# A nanobody on the helical face of an antitoxin domain

The surface this nanobody covers is mostly helical. Leu53 and Met54 form a hydrophobic patch among Glu50, Arg51, His57 and Ala61, with Arg8 and the loop residue Arg35 alongside. It belongs to our target, an antitoxin Xre/MbcA/ParS-like toxin-binding domain-containing protein from Gammaproteobacteria.

Target sequence: MRRGIVRRVADLALQIEPDRQRVLQWIVYTRLPVRGGKTTFELACNGQGERVLMLLHGLLAQPGQRPAQLPAMP

Starting nanobody: EVQLVESGGGLVQPGGSLTLSCAASGFTVSTLSMAWYRQAPGKKRELVAGIYTDSSLDYMDSVKGRFTISRDNAKNSVYLQMNSLRAEDTAVYYCAALETGYYTRIYWGQGTLVTVSS

Predicted structure:
Amino acid sequence: MRRGIVRRVADLALQIEPDRQRVLQWIVYTRLPVRGGKTTFELACNGQGERVLMLLHGLLAQPGQRPAQLPAMP
Amino acid sequence: EVQLVESGGGLVQPGGSLTLSCAASGFTVSTLSMAWYRQAPGKKRELVAGIYTDSSLDYMDSVKGRFTISRDNAKNSVYLQMNSLRAEDTAVYYCAALETGYYTRIYWGQGTLVTVSS
């Protein structure tokens, strides 16, 4: 179940960042602007991976240009 | 067929309140994670509040304590109670439902405009 959510996150993230290695590094190491700055991996382990899907879908819903970068804490 | 219909938007003075409603059809609101997003002119669409299938809630920091998301299974609806409204809350608000099967899919409503102005 948690493995399924990480794959789904990766599939969406590849629409923004086509380099699979960069997506994997982003999943494991990049703190997100959600709930205390957790990583995708941490959120998925806590059963909260849908929060990452919601974040990405919001970014992908932008009319016109796609986002140039995956989201990160500033 | 999944449909989401938002209502309740309008013009309100700062400090006022509004309740947004999202009537769902084609699924039962308790079976999917649902959320409210907003998009102000020239801004990215951002998650405002979420209610997840495990009943946990999520709010963006700037609305915490002022907005409340809730679900009414009898009316198959999700609500956003917005109190202490500010000018920066002006946006089109969208209801969304997240379907996670083999592929993820998000369903959007048409949006309802909230304008907070003197």
């Amino acid at each position: 179940m948690r493995r399924g959510i990480v794959r789904r996150v990766a599939d969406l993230a590849l629409q923004i960042e086509p380099d699979r290695q960069r997506v994997l590094q982003w999943i494991v190491y990049t703190r997100l602007p959600v709930r205390g700055g957790k990583t995708t991996f941490e959120l998925a382990c806590n059963g909260q991976g849908e929060r990452v899907l919601m974040l990405l879908h919001g970014l992908l819903a932008q009319p016109g240009q796609r986002p140039a970068q995956l989201p990160a804490m500033p | 067929e999944v449909q989401l219909v938002e209502s309740g938007g309008g013009l309100v003075q700062p400090g006022g309140s509004l309740t947004l409603s999202c009537a769902a059809s084609g699924f039962t609101v308790s079976t999917l994670s649902m959320a409210w997003y907003r998009q102000a002119p020239g801004k990215k669409r951002e998650l405002v509040a979420g209610i997840y299938t495990d009943s946990s809630l999520d709010y963006m920091d700037s609305v915490k304590g002022r907005f409340t998301i809730s679900r009414d299974n009898a009316k198959n609806s999700v609500y956003l109670q917005m109190n202490s409204l500010r000018a920066e809350d002006t946006a089109v608000y969208y209801c969304a439902a997240l379907e996670t099967g083999y592929y993820t899919r998000i369903y959007w409503g048409q949006g309802t405009l909230v304008t907070v102005s003197s």

Nothing here is measured in a laboratory: every structure and every effect is a computed prediction. Numbering runs sequentially along each chain, without an antibody scheme. All mutations are in the nanobody, and each mutant is compared with the reference, the best design so far. Only an improvement is carried forward.

## CDR3 and the target's helices

Problem: Is Tyr102→Arg, in CDR3, harmful or helpful?

Solution: Neither, the prediction suggests. Both side chains only graze target Arg8, so there seems little to lose.

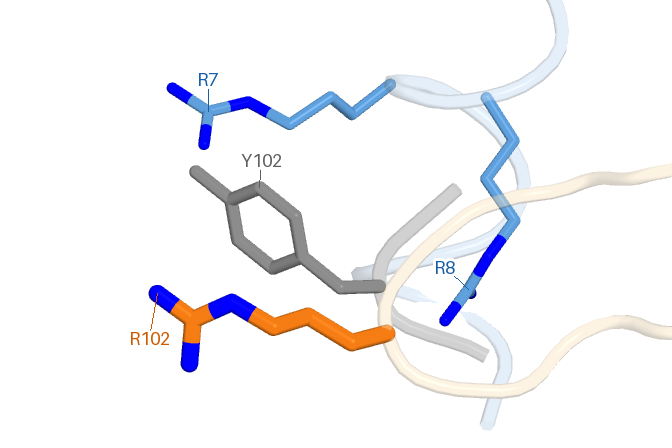
Tyr102→Arg near target Arg7 and Arg8, with the old side chain gray, the new one orange and target residues blue. Each close-up shows one of several predicted models, with close polar atoms joined by dashes; the discussion ignores those that don't recur across predictions.

Problem: How does Thr104→Leu, also in CDR3, affect the thermodynamic favourability of binding?

Solution: Predicted favourability goes down sharply. Threonine rests against target Arg8 and Leu53, whereas the mutant cannot be placed reliably. Leucine's broad, branched end may fit poorly there.

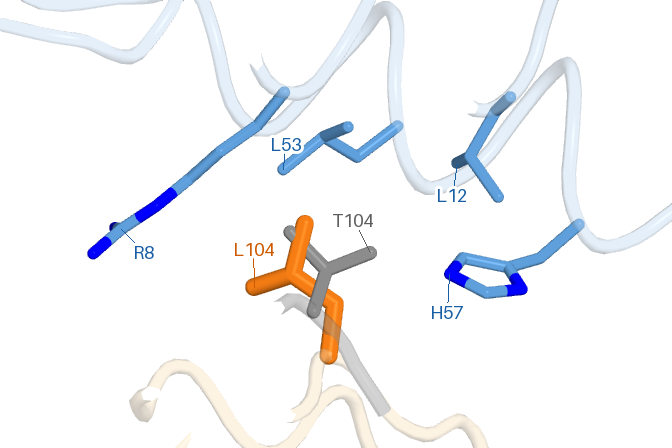
Thr104→Leu with target Arg8, Leu12, Leu53 and His57.

Problem: What is the net effect on binding when the reference receives Leu98→Arg?

Solution: A predicted net loss. This CDR3 leucine lies against target Glu50, Leu53 and Met54, and with arginine the binding arrangement becomes uncertain. A charge probably suits this largely hydrophobic spot poorly, despite the nearby glutamate.

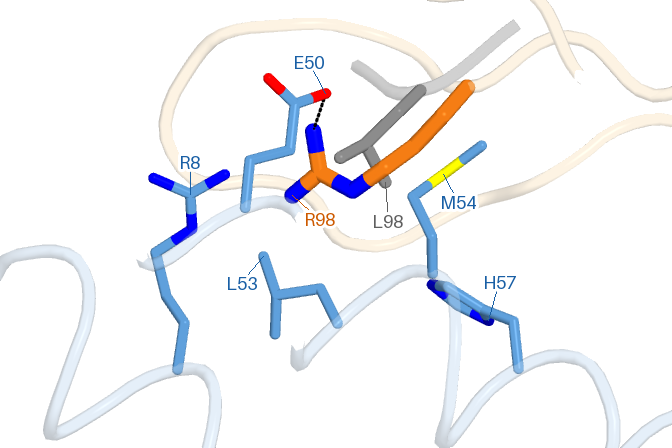
Leu98→Arg with target Glu50, Leu53 and Met54.

Problem: Is Ile106→Arg expected to enhance or reduce affinity?

Solution: It is expected to reduce it greatly. Isoleucine, in CDR3, sits against target His57, and the mutant has no dependable placement. The histidine ring may prefer a compact, nonpolar neighbour.

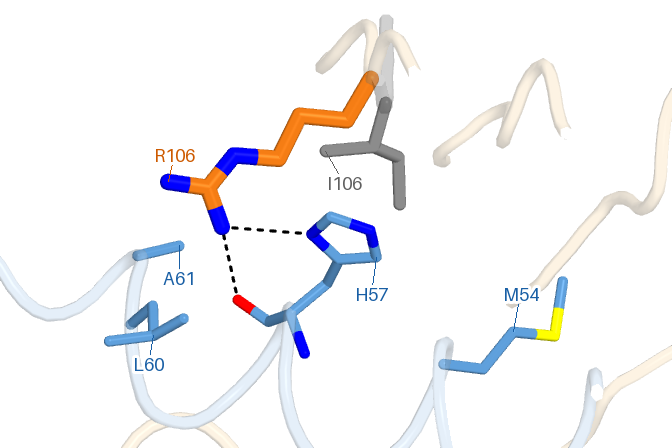
Ile106→Arg with target Met54, His57, Leu60 and Ala61.

## Around target Met54, Arg8 and Arg51

Problem: Does Met34→Val, in CDR1, harm or help?

Solution: Neither, as modelled. Both residues only brush target Met54. Elsewhere, the binder's Thr100 backbone gains a hydrogen bond to target Arg8, and its Tyr102 meets target Met1. Binder Ala35 and Ala35's partner, target Met54, separate, as do binder Tyr52 and target Glu50, while binder Asp58 loses its salt bridge to target Arg51. These shifts may offset one another.

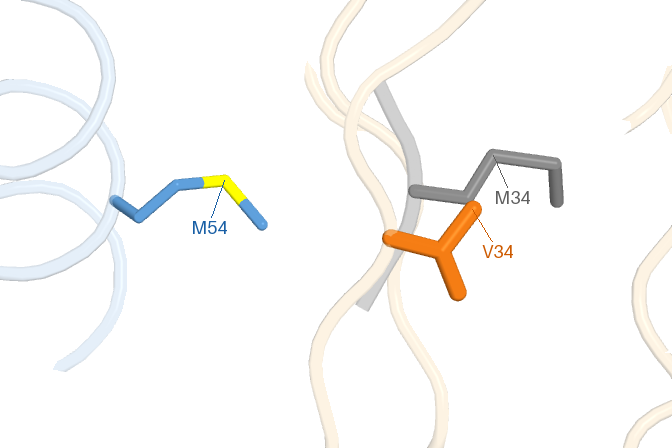
Met34→Val with target Met54.

Problem: What happens to the favourability of binding with Thr104→Val?

Solution: It is computed to stay about the same. Valine keeps the contact with target Arg8, though not with Leu53. Unlike leucine, it has nearly threonine's shape, which suggests that shape matters more than the hydroxyl.

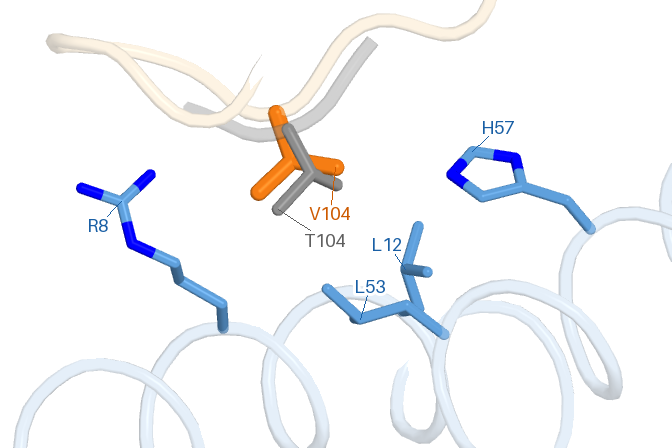
Thr104→Val with target Arg8, Leu12, Leu53 and His57.

Problem: What is the net effect of Asp58→Tyr, in CDR2?

Solution: A large predicted loss in binding. Aspartate lies against target Arg35 and forms a salt bridge with target Arg51. Tyrosine removes the charge and adds bulk, and no convincing complex emerges.

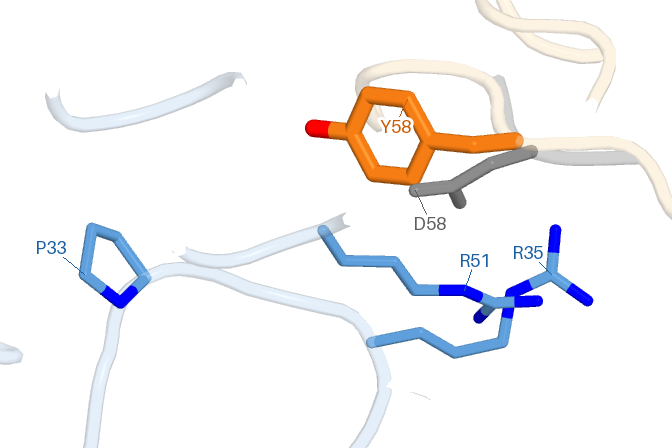
Asp58→Tyr with target Pro33, Arg35 and Arg51.

Problem: Should we expect Ala35→Tyr, in CDR1, to enhance or reduce affinity?

Solution: We expect a steep reduction. Alanine's methyl group touches target Met54, and the mutant's position is unresolved. There is probably no room for a ring.

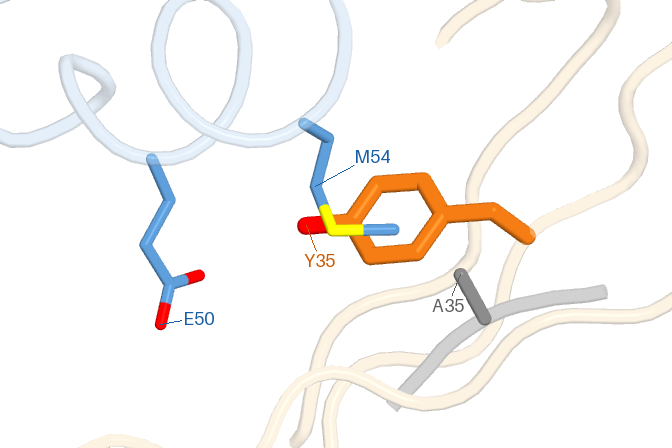
Ala35→Tyr with target Glu50 and Met54.

Problem: Is Tyr52→Glu, in CDR2, harmful or helpful?

Solution: Very harmful, by prediction. Tyrosine lies across target Glu50 and Arg51, while the mutant finds no clear fit. Glutamate might attract the arginine, but it gives up the ring and may be repelled by Glu50.

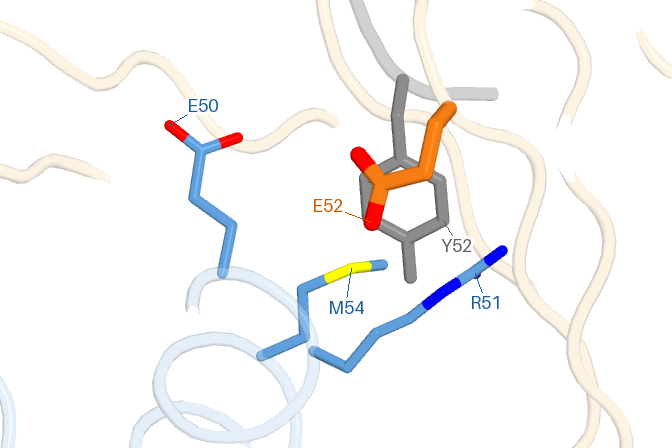
Tyr52→Glu with target Glu50, Arg51 and Met54.

Problem: How does Asp58→Trp affect the favourability of binding?

Solution: It drops a long way in the prediction. Tryptophan cannot replace the salt bridge to target Arg51, and the complex is again uncertain. As with tyrosine, we cannot separate lost charge from added bulk.

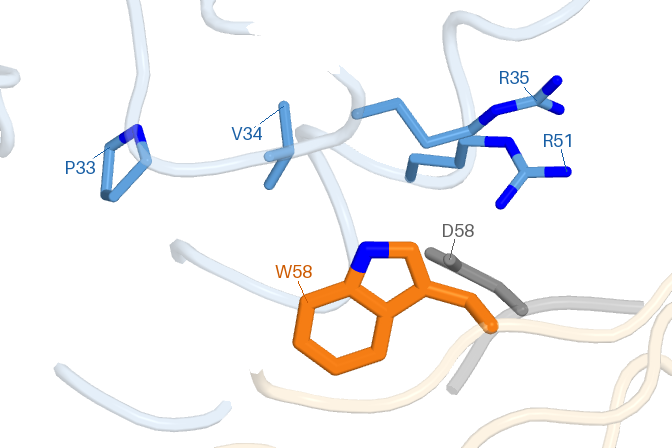
Asp58→Trp with target Val34, Arg35 and Arg51.

## The hydrophobic patch and its margins

Problem: What is the net effect of giving the reference Leu98→Trp?

Solution: A heavy loss in modelled binding. Leucine's fit against target Glu50, Leu53 and Met54 gives way to an unreliable placement. Hydrophobicity alone seems insufficient, and both tryptophan and arginine may be too large.

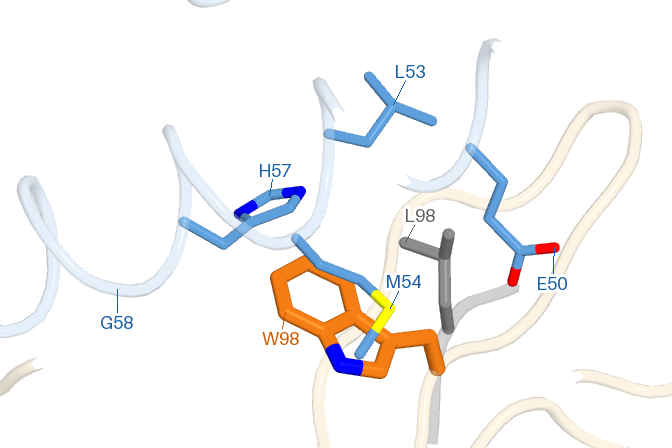
Leu98→Trp with target Glu50, Leu53, Met54 and His57.

Problem: Is Met34→Leu expected to enhance or reduce affinity?

Solution: It is expected to do neither. Leucine, like methionine and valine, scarcely reaches target Met54.

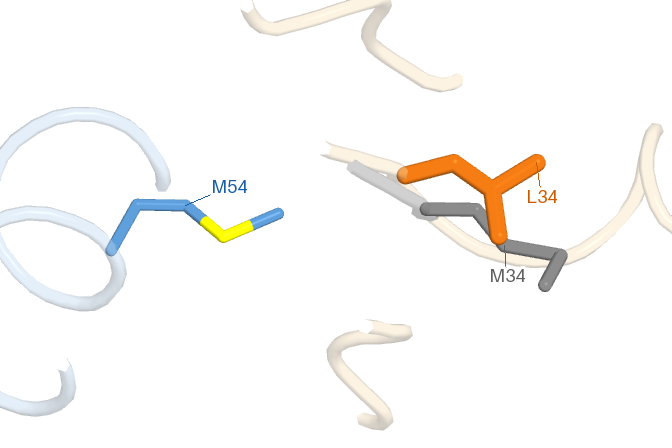
Met34→Leu with target Met54.

Problem: Does Tyr102→Glu harm or help?

Solution: Neither, according to the calculation. Glutamate engages target Arg8 as little as tyrosine does, and binder Tyr37 loses its packing against target Met54. Either charge appears tolerable at binder position 102.

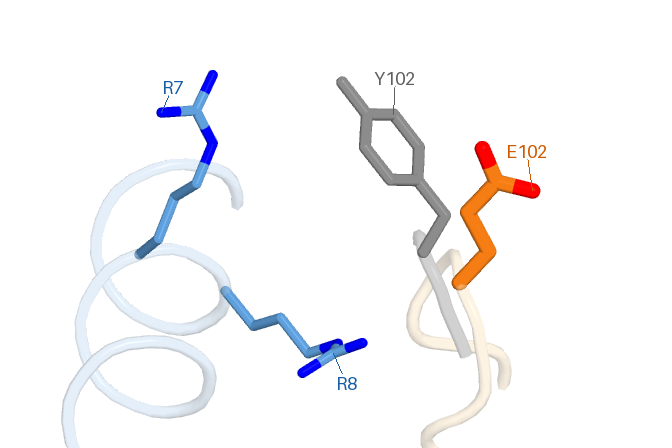
Tyr102→Glu with target Arg7 and Arg8.

Problem: How does the favourability of binding respond to Ala35→Lys?

Solution: It is predicted to fall steeply. Alanine fits against target Met54, but lysine leaves no trustworthy arrangement. Its length, its charge or both may be responsible.

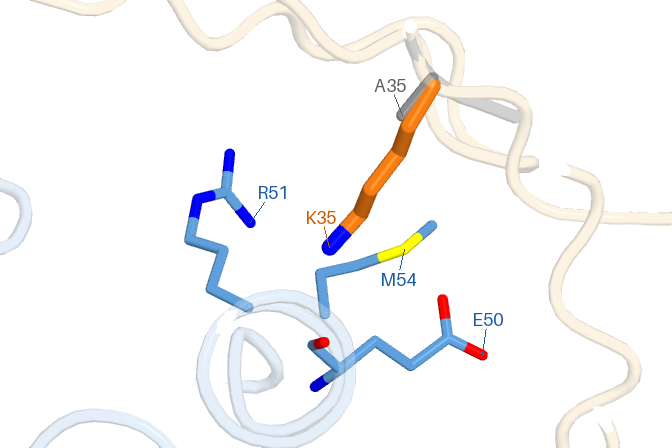
Ala35→Lys, laid onto the reference's pose, with target Glu50, Arg51 and Met54.

Problem: What, then, is the net effect of Ala35→Leu?

Solution: A large predicted loss in binding. Leucine should suit alanine's partner, target Met54, chemically, yet this mutant cannot be placed with confidence either. Aromatic, charged and aliphatic replacements all fare badly, pointing to size.

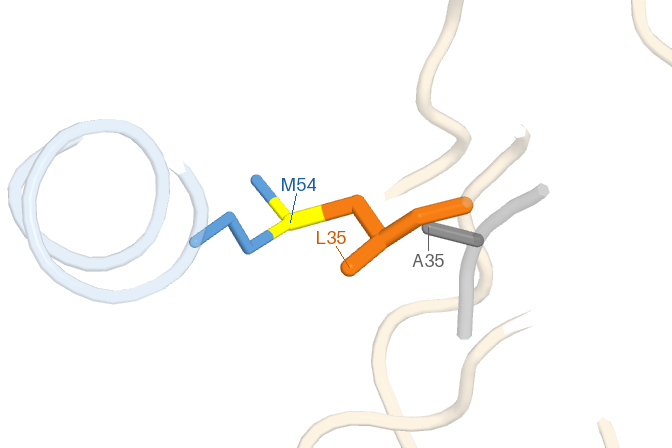
Ala35→Leu with target Met54.

## The CDR loops, from rim to centre

Problem: Is Leu57→Ile, in CDR2, expected to enhance or reduce affinity?

Solution: It is expected to enhance it, and this mutant becomes the reference. Leucine's backbone hydrogen-bonds to target Arg35, whereas isoleucine only skims Arg35 and Arg51. Binder Tyr52 also loses its packing on target Glu50. These contacts do not explain the gain.

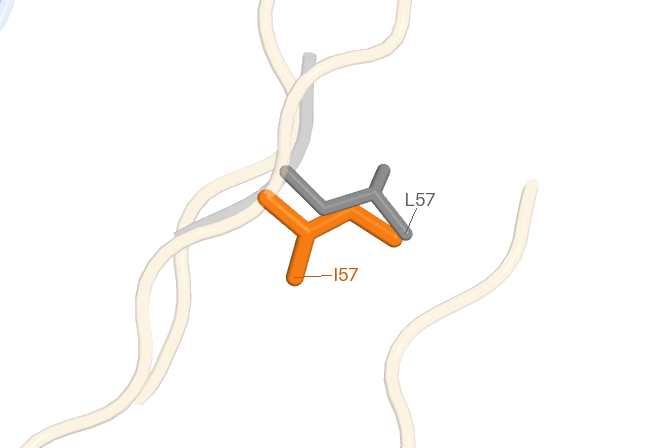
Leu57→Ile, with no target residue close enough to draw.

Problem: Is Tyr102→Pro harmful or helpful?

Solution: Harmful, the prediction says, so tyrosine stays. Both residues have only marginal contact with target Arg8, which explains nothing. Since arginine and glutamate are tolerated, proline may be restricting the loop's backbone.

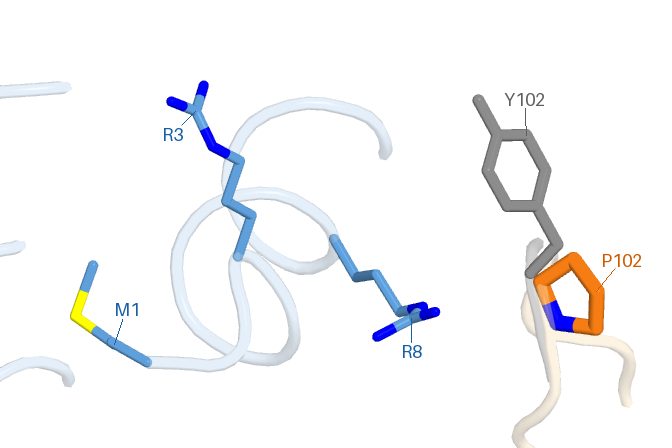
Tyr102→Pro with target Met1, Arg3 and Arg8.

Problem: How does Thr104→Glu affect the favourability of binding?

Solution: Predicted favourability goes up, and Glu104 joins Ile57 in the reference. Threonine touches target Arg8 and Leu53; glutamate lies along Leu53 and His57 and hydrogen-bonds to the histidine. Binder Trp108 loses its contact with target Gly58. Unlike leucine or valine, glutamate offers a flexible stem with a polar tip, which may explain the advantage.

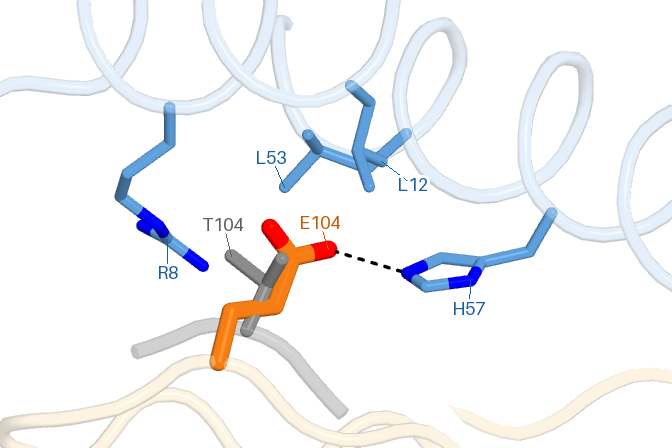
Thr104→Glu with target Arg8, Leu12, Leu53 and His57.

Problem: What is the net effect when this reference receives Ala35→Gly?

Solution: A predicted net gain in binding, and the mutation is kept. Alanine presses against target Met54, while glycine hardly touches it. Given the results with larger residues, removing the methyl plausibly gives the methionine room to settle.

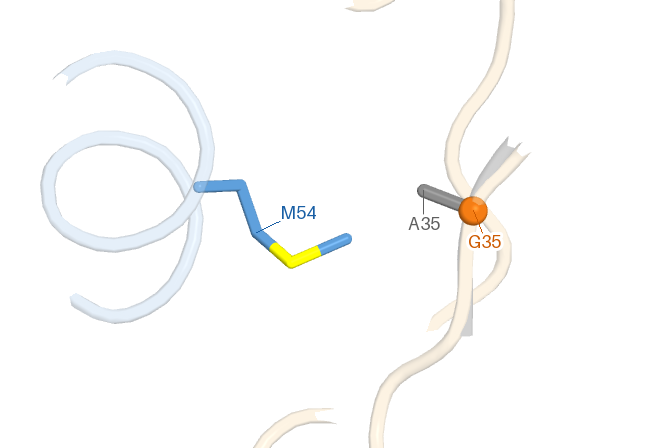
Ala35→Gly with target Met54.

## The whole interface

The best design carries Ala35→Gly, Leu57→Ile and Thr104→Glu. It is predicted to be far better than the start, with a confidently modelled interface.

Its sequence: EVQLVESGGGLVQPGGSLTLSCAASGFTVSTLSMGWYRQAPGKKRELVAGIYTDSSIDYMDSVKGRFTISRDNAKNSVYLQMNSLRAEDTAVYYCAALETGYYERIYWGQGTLVTVSS

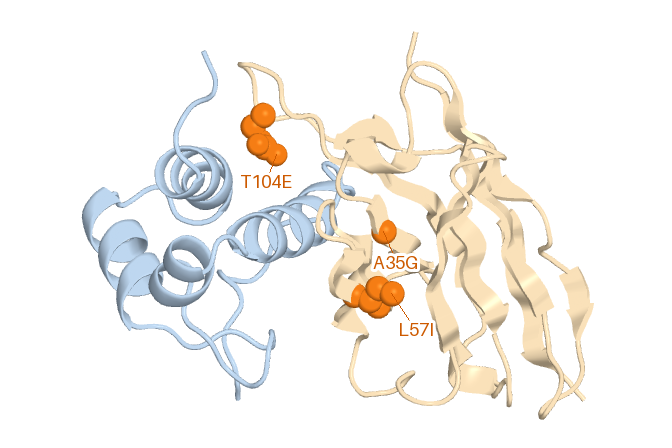
The final complex, with the target pale blue, the binder pale orange and the mutated positions as orange spheres.

So what does this target want? Around its Leu53 and Met54, the predictions favour a hydrophobic lining with room inside. Binder Leu98 covers both residues, framework Tyr37 and Leu47 meet Met54, and glycine at binder position 35 leaves space. Binder Ile106 and Trp108 extend the cover to target His57 and Ala61, respectively.

Around that patch, they favour acidic and polar partners. In the final model, binder Asp58 forms salt bridges with target Arg35 and Arg51, while binder Glu104 forms one with target Arg8 and hydrogen-bonds to His57. Binder Tyr52 lays its ring against target Arg51, and binder Ser33 and Ser56 hydrogen-bond to target Glu50 and Arg51, respectively.

Within the binder, position 34 tolerates valine or leucine, 102 tolerates either charge, and 57 prefers isoleucine to leucine for unclear reasons. The predictions argue against enlarging position 35 or 98, replacing Asp58 with an aromatic residue, and placing glutamate at 52, proline at 102, leucine at 104 or arginine at 106.